# Nanobody design against a PIN domain-containing protein

The target is a PIN domain-containing protein from unclassified Euryarchaeota.

Target sequence: MKLFVDTGPLVARVYRPDAHHRASIDVFRRLSAGDLPYRLLYTSNFVVDEVLTRLLYEGGHAGALQGLRLLRDSTVLRILHVTEEDEREADRVFSRFSDQRISYTDCTSKVLMDRHGIATAFSFDRDFEIMGCSRIP

Starting nanobody, numbered sequentially along its chain: QVQLQESGGGLVQAGGSLRLSCAASGNTSGIFYMGWYRQAPGKEREFVAGITRLGTHYADSVKGRFTISRDNAKNTVYLQMNSLKPEDTAVYYCAALDVDSERFYWGQGTQVTVSS

The two are predicted to dock like this:
Amino acid sequence: MKLFVDTGPLVARVYRPDAHHRASIDVFRRLSAGDLPYRLLYTSNFVVDEVLTRLLYEGGHAGALQGLRLLRDSTVLRILHVTEEDEREADRVFSRFSDQRISYTDCTSKVLMDRHGIATAFSFDRDFEIMGCSRIP
Amino acid sequence: QVQLQESGGGLVQAGGSLRLSCAASGNTSGIFYMGWYRQAPGKEREFVAGITRLGTHYADSVKGRFTISRDNAKNTVYLQMNSLKPEDTAVYYCAALDVDSERFYWGQGTQVTVSS
């Protein structure tokens, strides 16, 4: 099965003071051990930008470099590219959920998930469920 | 592989304004982040303001007084500093994160002196 990895888990994996650090590490360990049904892991360039930005301001230059290297050294995490067409569709998704506190990045993630047949997101918030995706943990 | 050049520093009266510029040259296609830092005598270098594609961020001490902006066509970031105080006196440094080389690059710094 395919899994989309959101900003929160990636930040939490790198930044030890994050409230979700332990939970993030546990899910990644289960994925690596084959204890979960997800064999193909995806994220996006918009998520990568969000991860680096958060790590830079929360963890300084060292945190940002650590996150960048983790993302670049991963052989299992495929980074999908948000196209101009994806952004137009994300604009419609963003407007559709305008009464919710759903980020534009999460809207682009939803669009990519639909286009690539990805039903489940790894995320610590409810945005993906609100948009009709399954969520882990 | 990336060179950063600051300009626009100088001496200004308290309450005045200055605009700093930082021009990036070399292989700039991988620059993700550009930011401003400052170091006063006897103190550690501290974050002032930063910009990525996702927006801007400011240290609490400058929020509402300083504005960072970027001109992507010129590979240049600006720091508009308004309502300057003597405690803003420092050497201001530009930094950039290049994701292709996985490195931070630093400029040489520009002096800002705010007299009372």

All structures and binding outcomes here are computed predictions rather than measurements.

## The CDR2 and CDR3 loops

Step 1. The L54R variant is predicted to lose affinity, so the starting design remains the reference, the best design so far. In the binder's CDR2, Leu54 lies against target Asp49 and Glu50. Arginine keeps both contacts, adding a salt bridge to Glu50 and a hydrogen bond to target Thr105. These gains do not explain the loss; immobilizing and desolvating a long, charged side chain may cost more than they return.

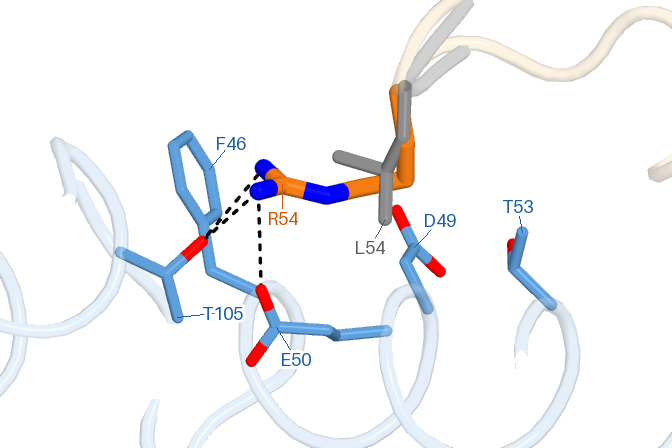
L54R, with the old side chain in gray, the new one in orange, and target residues including Asp49, Glu50 and Thr105 in blue. Dashes in these pictures mark polar contacts in a single prediction; the discussion ignores those that don't recur across predictions.

Step 2. If the binder is given V99P, it is expected to bind far worse. Val99, in CDR3, touches target Leu68 and hydrogen-bonds through its backbone to target Arg72. The variant cannot be placed reliably on the target. Proline restricts the backbone and may prevent the loop shape these contacts require.

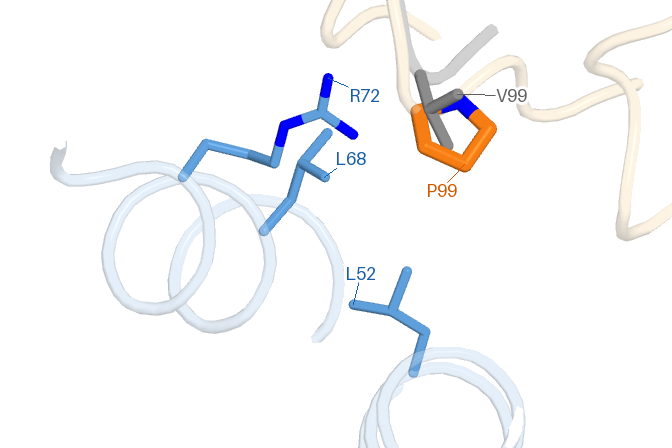
V99P beside target Leu52, Leu68 and Arg72.

Step 3. In the modelled complex, E102R is an affinity-enhancing edit, and the variant becomes the reference. Glu102, in CDR3, rests on target Leu68 and pairs with target Arg69. Arginine keeps the Leu68 contact, forms a salt bridge with target Asp73 instead, and lies along target Arg72, which binder Val99 now also presses against. This helix carries both charges but apparently suits a basic partner here better than an acidic one.

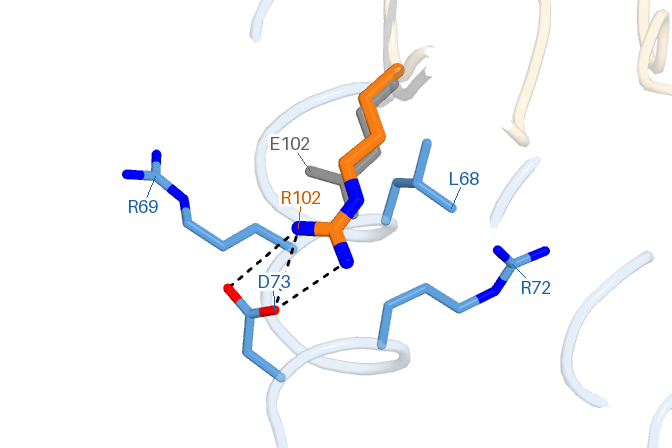
E102R with target Leu68, Arg69, Arg72 and Asp73.

Step 4. Benchmarked against the reference, T52S ranks far lower for predicted binding. Thr52, in CDR2, both hydrogen-bonds to and fits against target Thr53. Serine retains the hydroxyl, yet no dependable binding arrangement emerges. The missing methyl group may supply packing or keep the hydroxyl aimed at its partner.

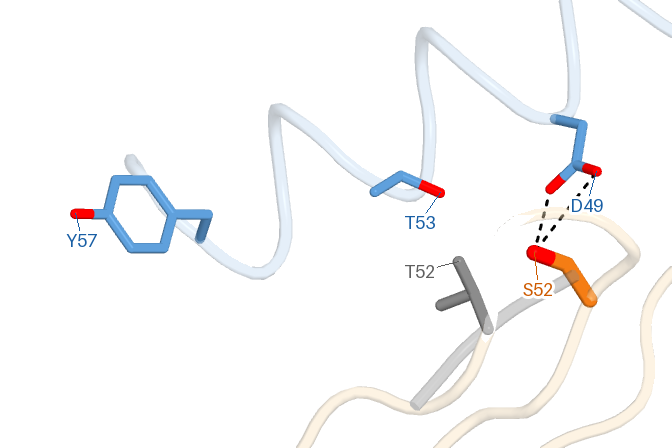
T52S near target Asp49, Thr53 and Tyr57.

Step 5. The variant with T56P and H57K gains predicted affinity, and both CDR2 edits join E102R in the reference. Binder position 56 has no stable target contact before or after, while Lys57 leans on target Tyr57 as histidine did. Elsewhere, binder Phe104 reaches target Ala64, and binder Leu54 leaves target Asp49. Proline might stiffen the loop, and lysine might suit the aromatic ring, but neither edit can be credited alone.

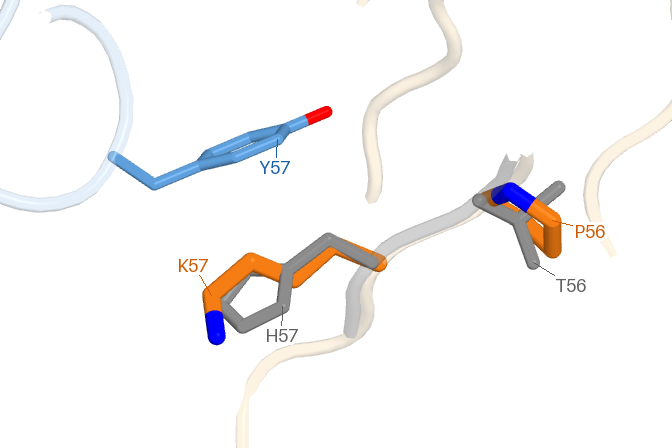
T56P and H57K with target Tyr57.

Step 6. Given I51T and L97F together, the binder is expected to bind far worse. Ile51, in CDR2, only grazes target Tyr57, and threonine makes no lasting contact. In CDR3, Leu97 brushes target Ala64 and Leu65, whereas phenylalanine engages target Val48, Leu52 and Leu68.

The binder shifts, losing its Tyr37 hydrogen bond to target His61, its Phe47 contact with target Tyr57 and its Phe104 contact with target Leu65. The larger ring may push it out of place, though the edits are not separated.

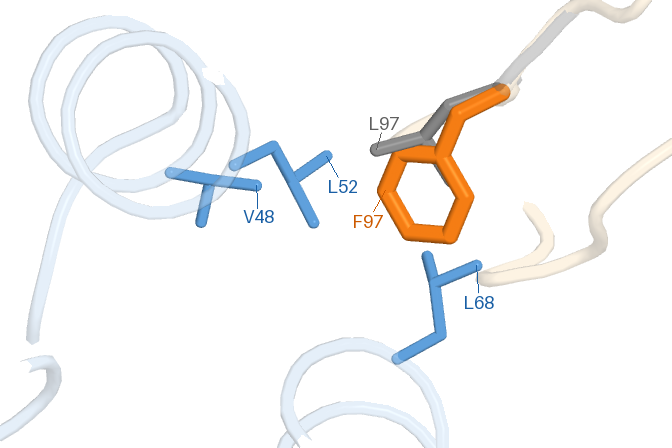
L97F with target Val48, Leu52 and Leu68, the old binder superimposed on the new pose.

Step 7. For the bound nanobody, R53E is predicted to reduce affinity. Arg53, in CDR2, forms a salt bridge with target Asp49; glutamate finds no steady partner, and binder Arg102 also loses contact with target Arg72. Replacing an attractive charge pair with two nearby acids plausibly contributes.

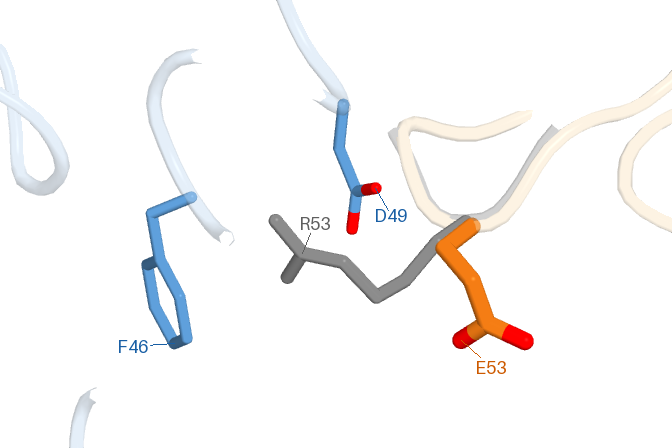
R53E near target Phe46 and Asp49.

## CDR1 and the target helix from Asp49 to Tyr57

Step 8. Against the reference, Y33M ranks far lower for computed binding. Binder Tyr33 spans target Leu56 and Tyr57, but methionine reaches only Leu56. The backbone hydrogen bond from binder Gly50 to target Tyr57 disappears, as does the packing of binder Tyr37 and Arg102 against target His61 and Arg72, respectively. The flat ring seems to seat the wider interface in a way a flexible chain cannot.

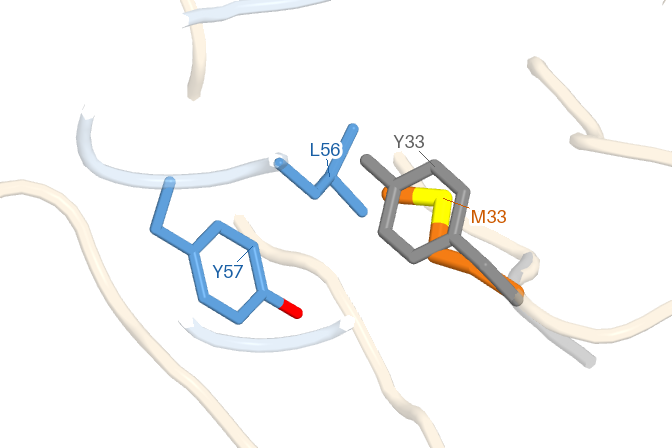
Y33M against target Leu56 and Tyr57.

Step 9. The F32Y variant suffers a large predicted loss of affinity. Binder Phe32 sits against target Asp49, Leu52 and Thr53. Tyrosine still packs against the first two and hydrogen-bonds to the Asp49 backbone and to Thr53. Binder Leu54 regains target Asp49, while binder Arg102 leaves target Arg72. The new bonds may not repay the cost of stripping water from the hydroxyl and making room for it.

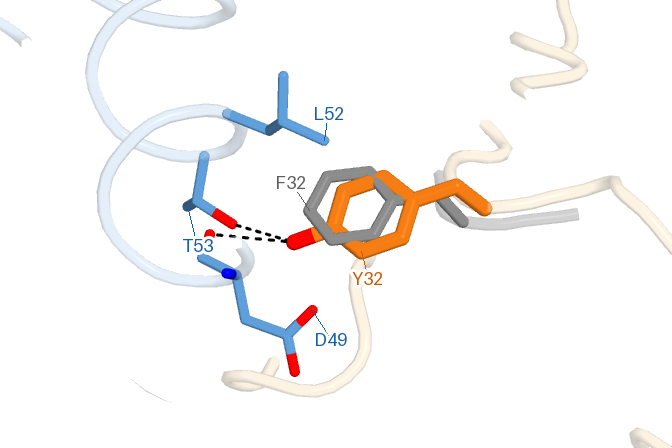
F32Y with target Asp49, Leu52 and Thr53.

Step 10. If the binder receives F32M and D100K, it is expected to bind much more weakly. Met32 keeps target Asp49 and Leu52 but misses Thr53, and binder Arg53 picks up target Phe46. In CDR3, Asp100 only skims target Arg72, and lysine holds no contact. Reduced packing or repulsion between the lysine and Arg72 could be responsible; this step cannot distinguish them.

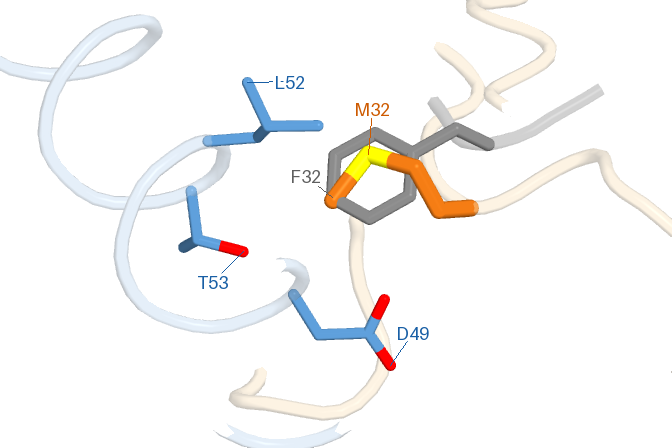
F32M with target Asp49, Leu52 and Thr53.

Step 11. In the modelled complex, F32Y with L54V is a strongly affinity-reducing pair. In the reference, binder Leu54 covers target Glu50 and shares target Thr53 with binder Phe32. The variant's placement is too uncertain to read contacts from. F32Y already carries a large penalty alone, so the shorter valine offers no evident rescue, and its own effect is unknown.

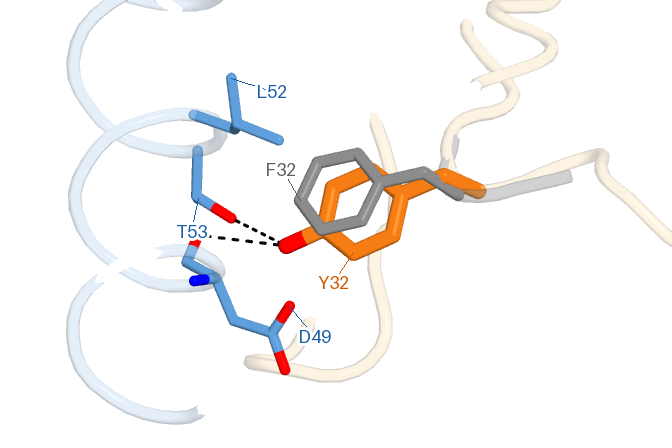
F32Y beside target Asp49, Leu52 and Thr53.

## Polar and aromatic contacts across both target helices

Step 12. Compared with the reference, R102Q ranks about equally for predicted binding, and Arg102 stays. Glutamine retains target Leu68 but gives up the contact with target Arg72 and the salt bridge to target Asp73. That bridge therefore looks dispensable, and the gain in step 3 may owe more to removing glutamate's negative charge than to adding a positive one.

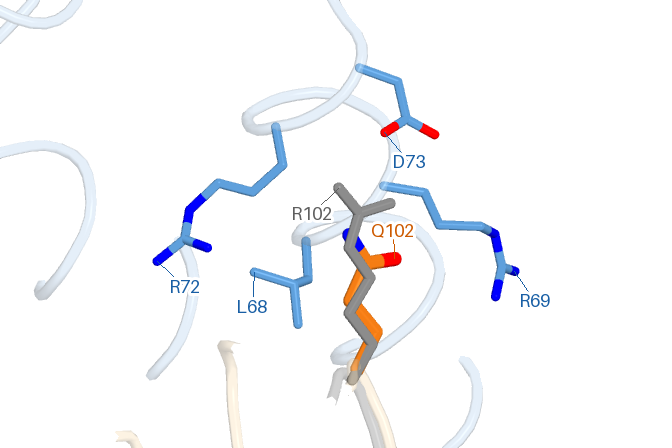
R102Q with target Leu68, Arg69, Arg72 and Asp73.

Step 13. The variant with F32M alone is predicted to lose much affinity. Of phenylalanine's target partners, Asp49, Leu52 and Thr53, methionine keeps only Asp49. Binder Arg53 gains target Phe46, and binder Phe104 loses target Ala64. F32M thus suffices for a large loss without D100K, suggesting that this site needs the ring's shape as well as its hydrophobicity.

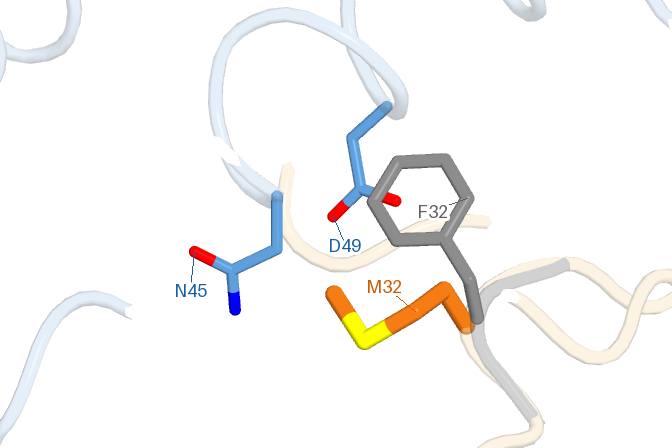
F32M with target Asn45 and Asp49, the old binder superimposed on the new pose.

Step 14. With F104W, the binder is expected to bind worse. Phe104, in CDR3, nestles among target Leu56, His61, Ala64 and Leu65. Tryptophan adds a hydrogen bond to the His61 backbone but loses Ala64, and binder Arg102 parts from target Arg72. The bulkier ring probably fits less well, outweighing the extra bond.

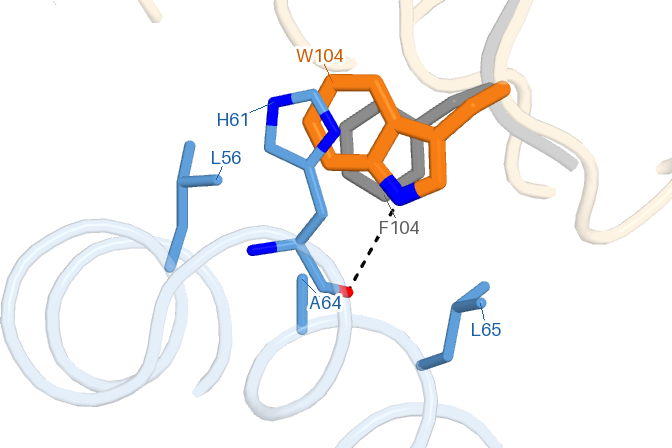
F104W among target Leu56, His61, Ala64 and Leu65.

Step 15. For the binder in complex with the target, R53F is computed to reduce affinity sharply. Phenylalanine cannot reproduce arginine's salt bridge to target Asp49, and the variant has no trustworthy pose. Together with R53E, this suggests a preference for positive charge here.

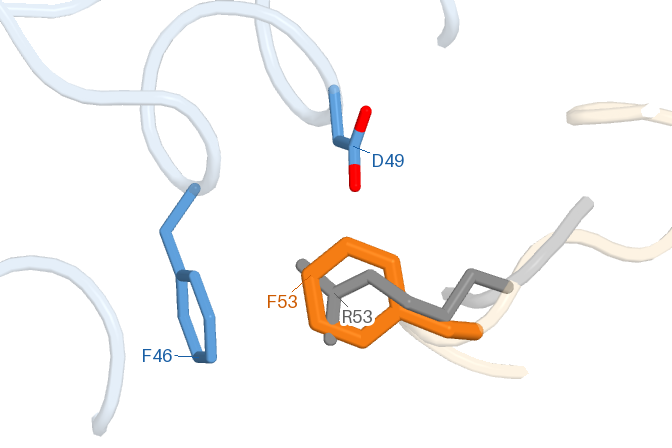
R53F near target Phe46 and Asp49.

Step 16. Set against the reference, Y33N ranks far lower for predicted binding. Its position on the target is unresolved, but small, polar asparagine is unlikely to cover target Leu56 and Tyr57 as tyrosine does. Like Y33M, it points to a need for a broad aromatic surface.

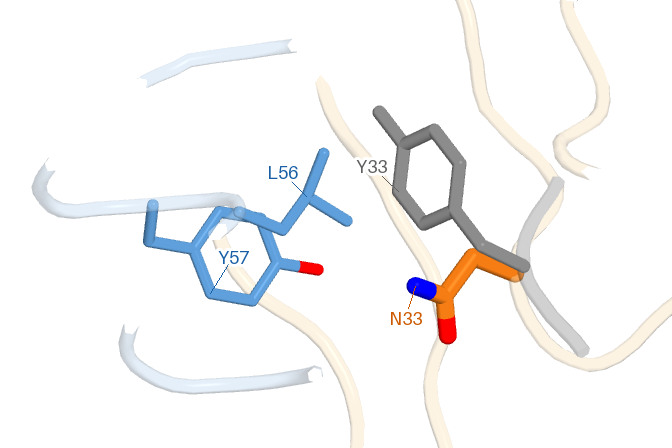
Y33N with target Leu56 and Tyr57, the variant superimposed on the earlier design's pose.

Step 17. The variant with R102E and F104L shows a large drop in predicted affinity. Glu102 forms salt bridges with target Arg69 and Arg72 but abandons target Leu68 and Asp73. Leu104 keeps target His61 while losing Leu56, Ala64 and Leu65, although binder Leu97 now settles against Leu65. Both the restored acid and the smaller side chain may contribute, in unknown shares.

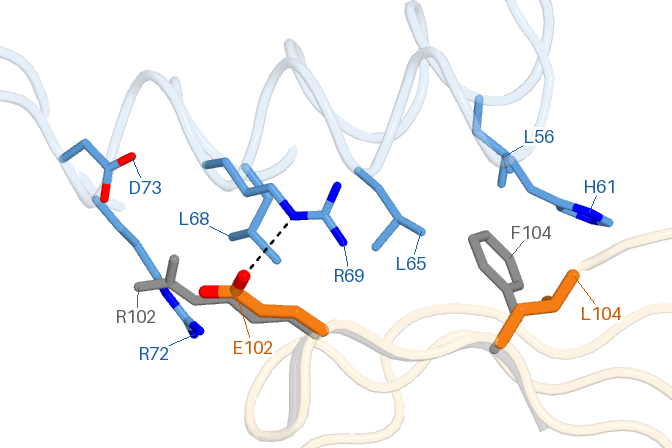
R102E and F104L with target Leu56, His61, Leu65, Leu68, Arg69, Arg72 and Asp73.

## The whole interface

The best design carries T56P, H57K and E102R. It is predicted to bind far better than the start, with a confidently modelled interface.

Final sequence: QVQLQESGGGLVQAGGSLRLSCAASGNTSGIFYMGWYRQAPGKEREFVAGITRLGPKYADSVKGRFTISRDNAKNTVYLQMNSLKPEDTAVYYCAALDVDSRRFYWGQGTQVTVSS

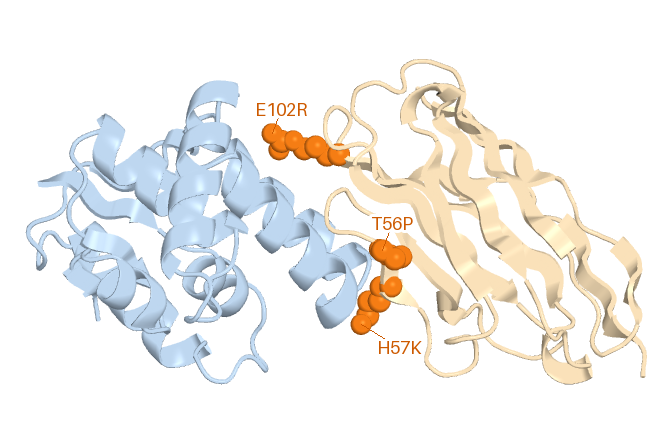
The final complex, with the target in pale blue, the binder in pale orange and the side chains changed from the start as orange spheres.

Along the target helix from Asp49 to Tyr57, the predictions favor a binder with phenylalanine at 32, tyrosine at 33, threonine at 52 and a positive arginine at 53 facing Asp49. Leucine is preferred to arginine at 54, and Pro56 with Lys57 is favored as a pair.

Along the target helix from His61 to Asp73, they favor binder valine over proline at 99, phenylalanine at 104, and arginine or glutamine rather than glutamate at 102. The binder's framework also takes part, with Tyr37 and Trp106 on target His61 and Phe47 on target Tyr57, though no edit tests these positions.

The predictions disfavor resizing or removing the binder's rings at 32, 33 and 104, and combining I51T with L97F. Preserving the existing fit generally fares better than adding a hydrogen bond or salt bridge.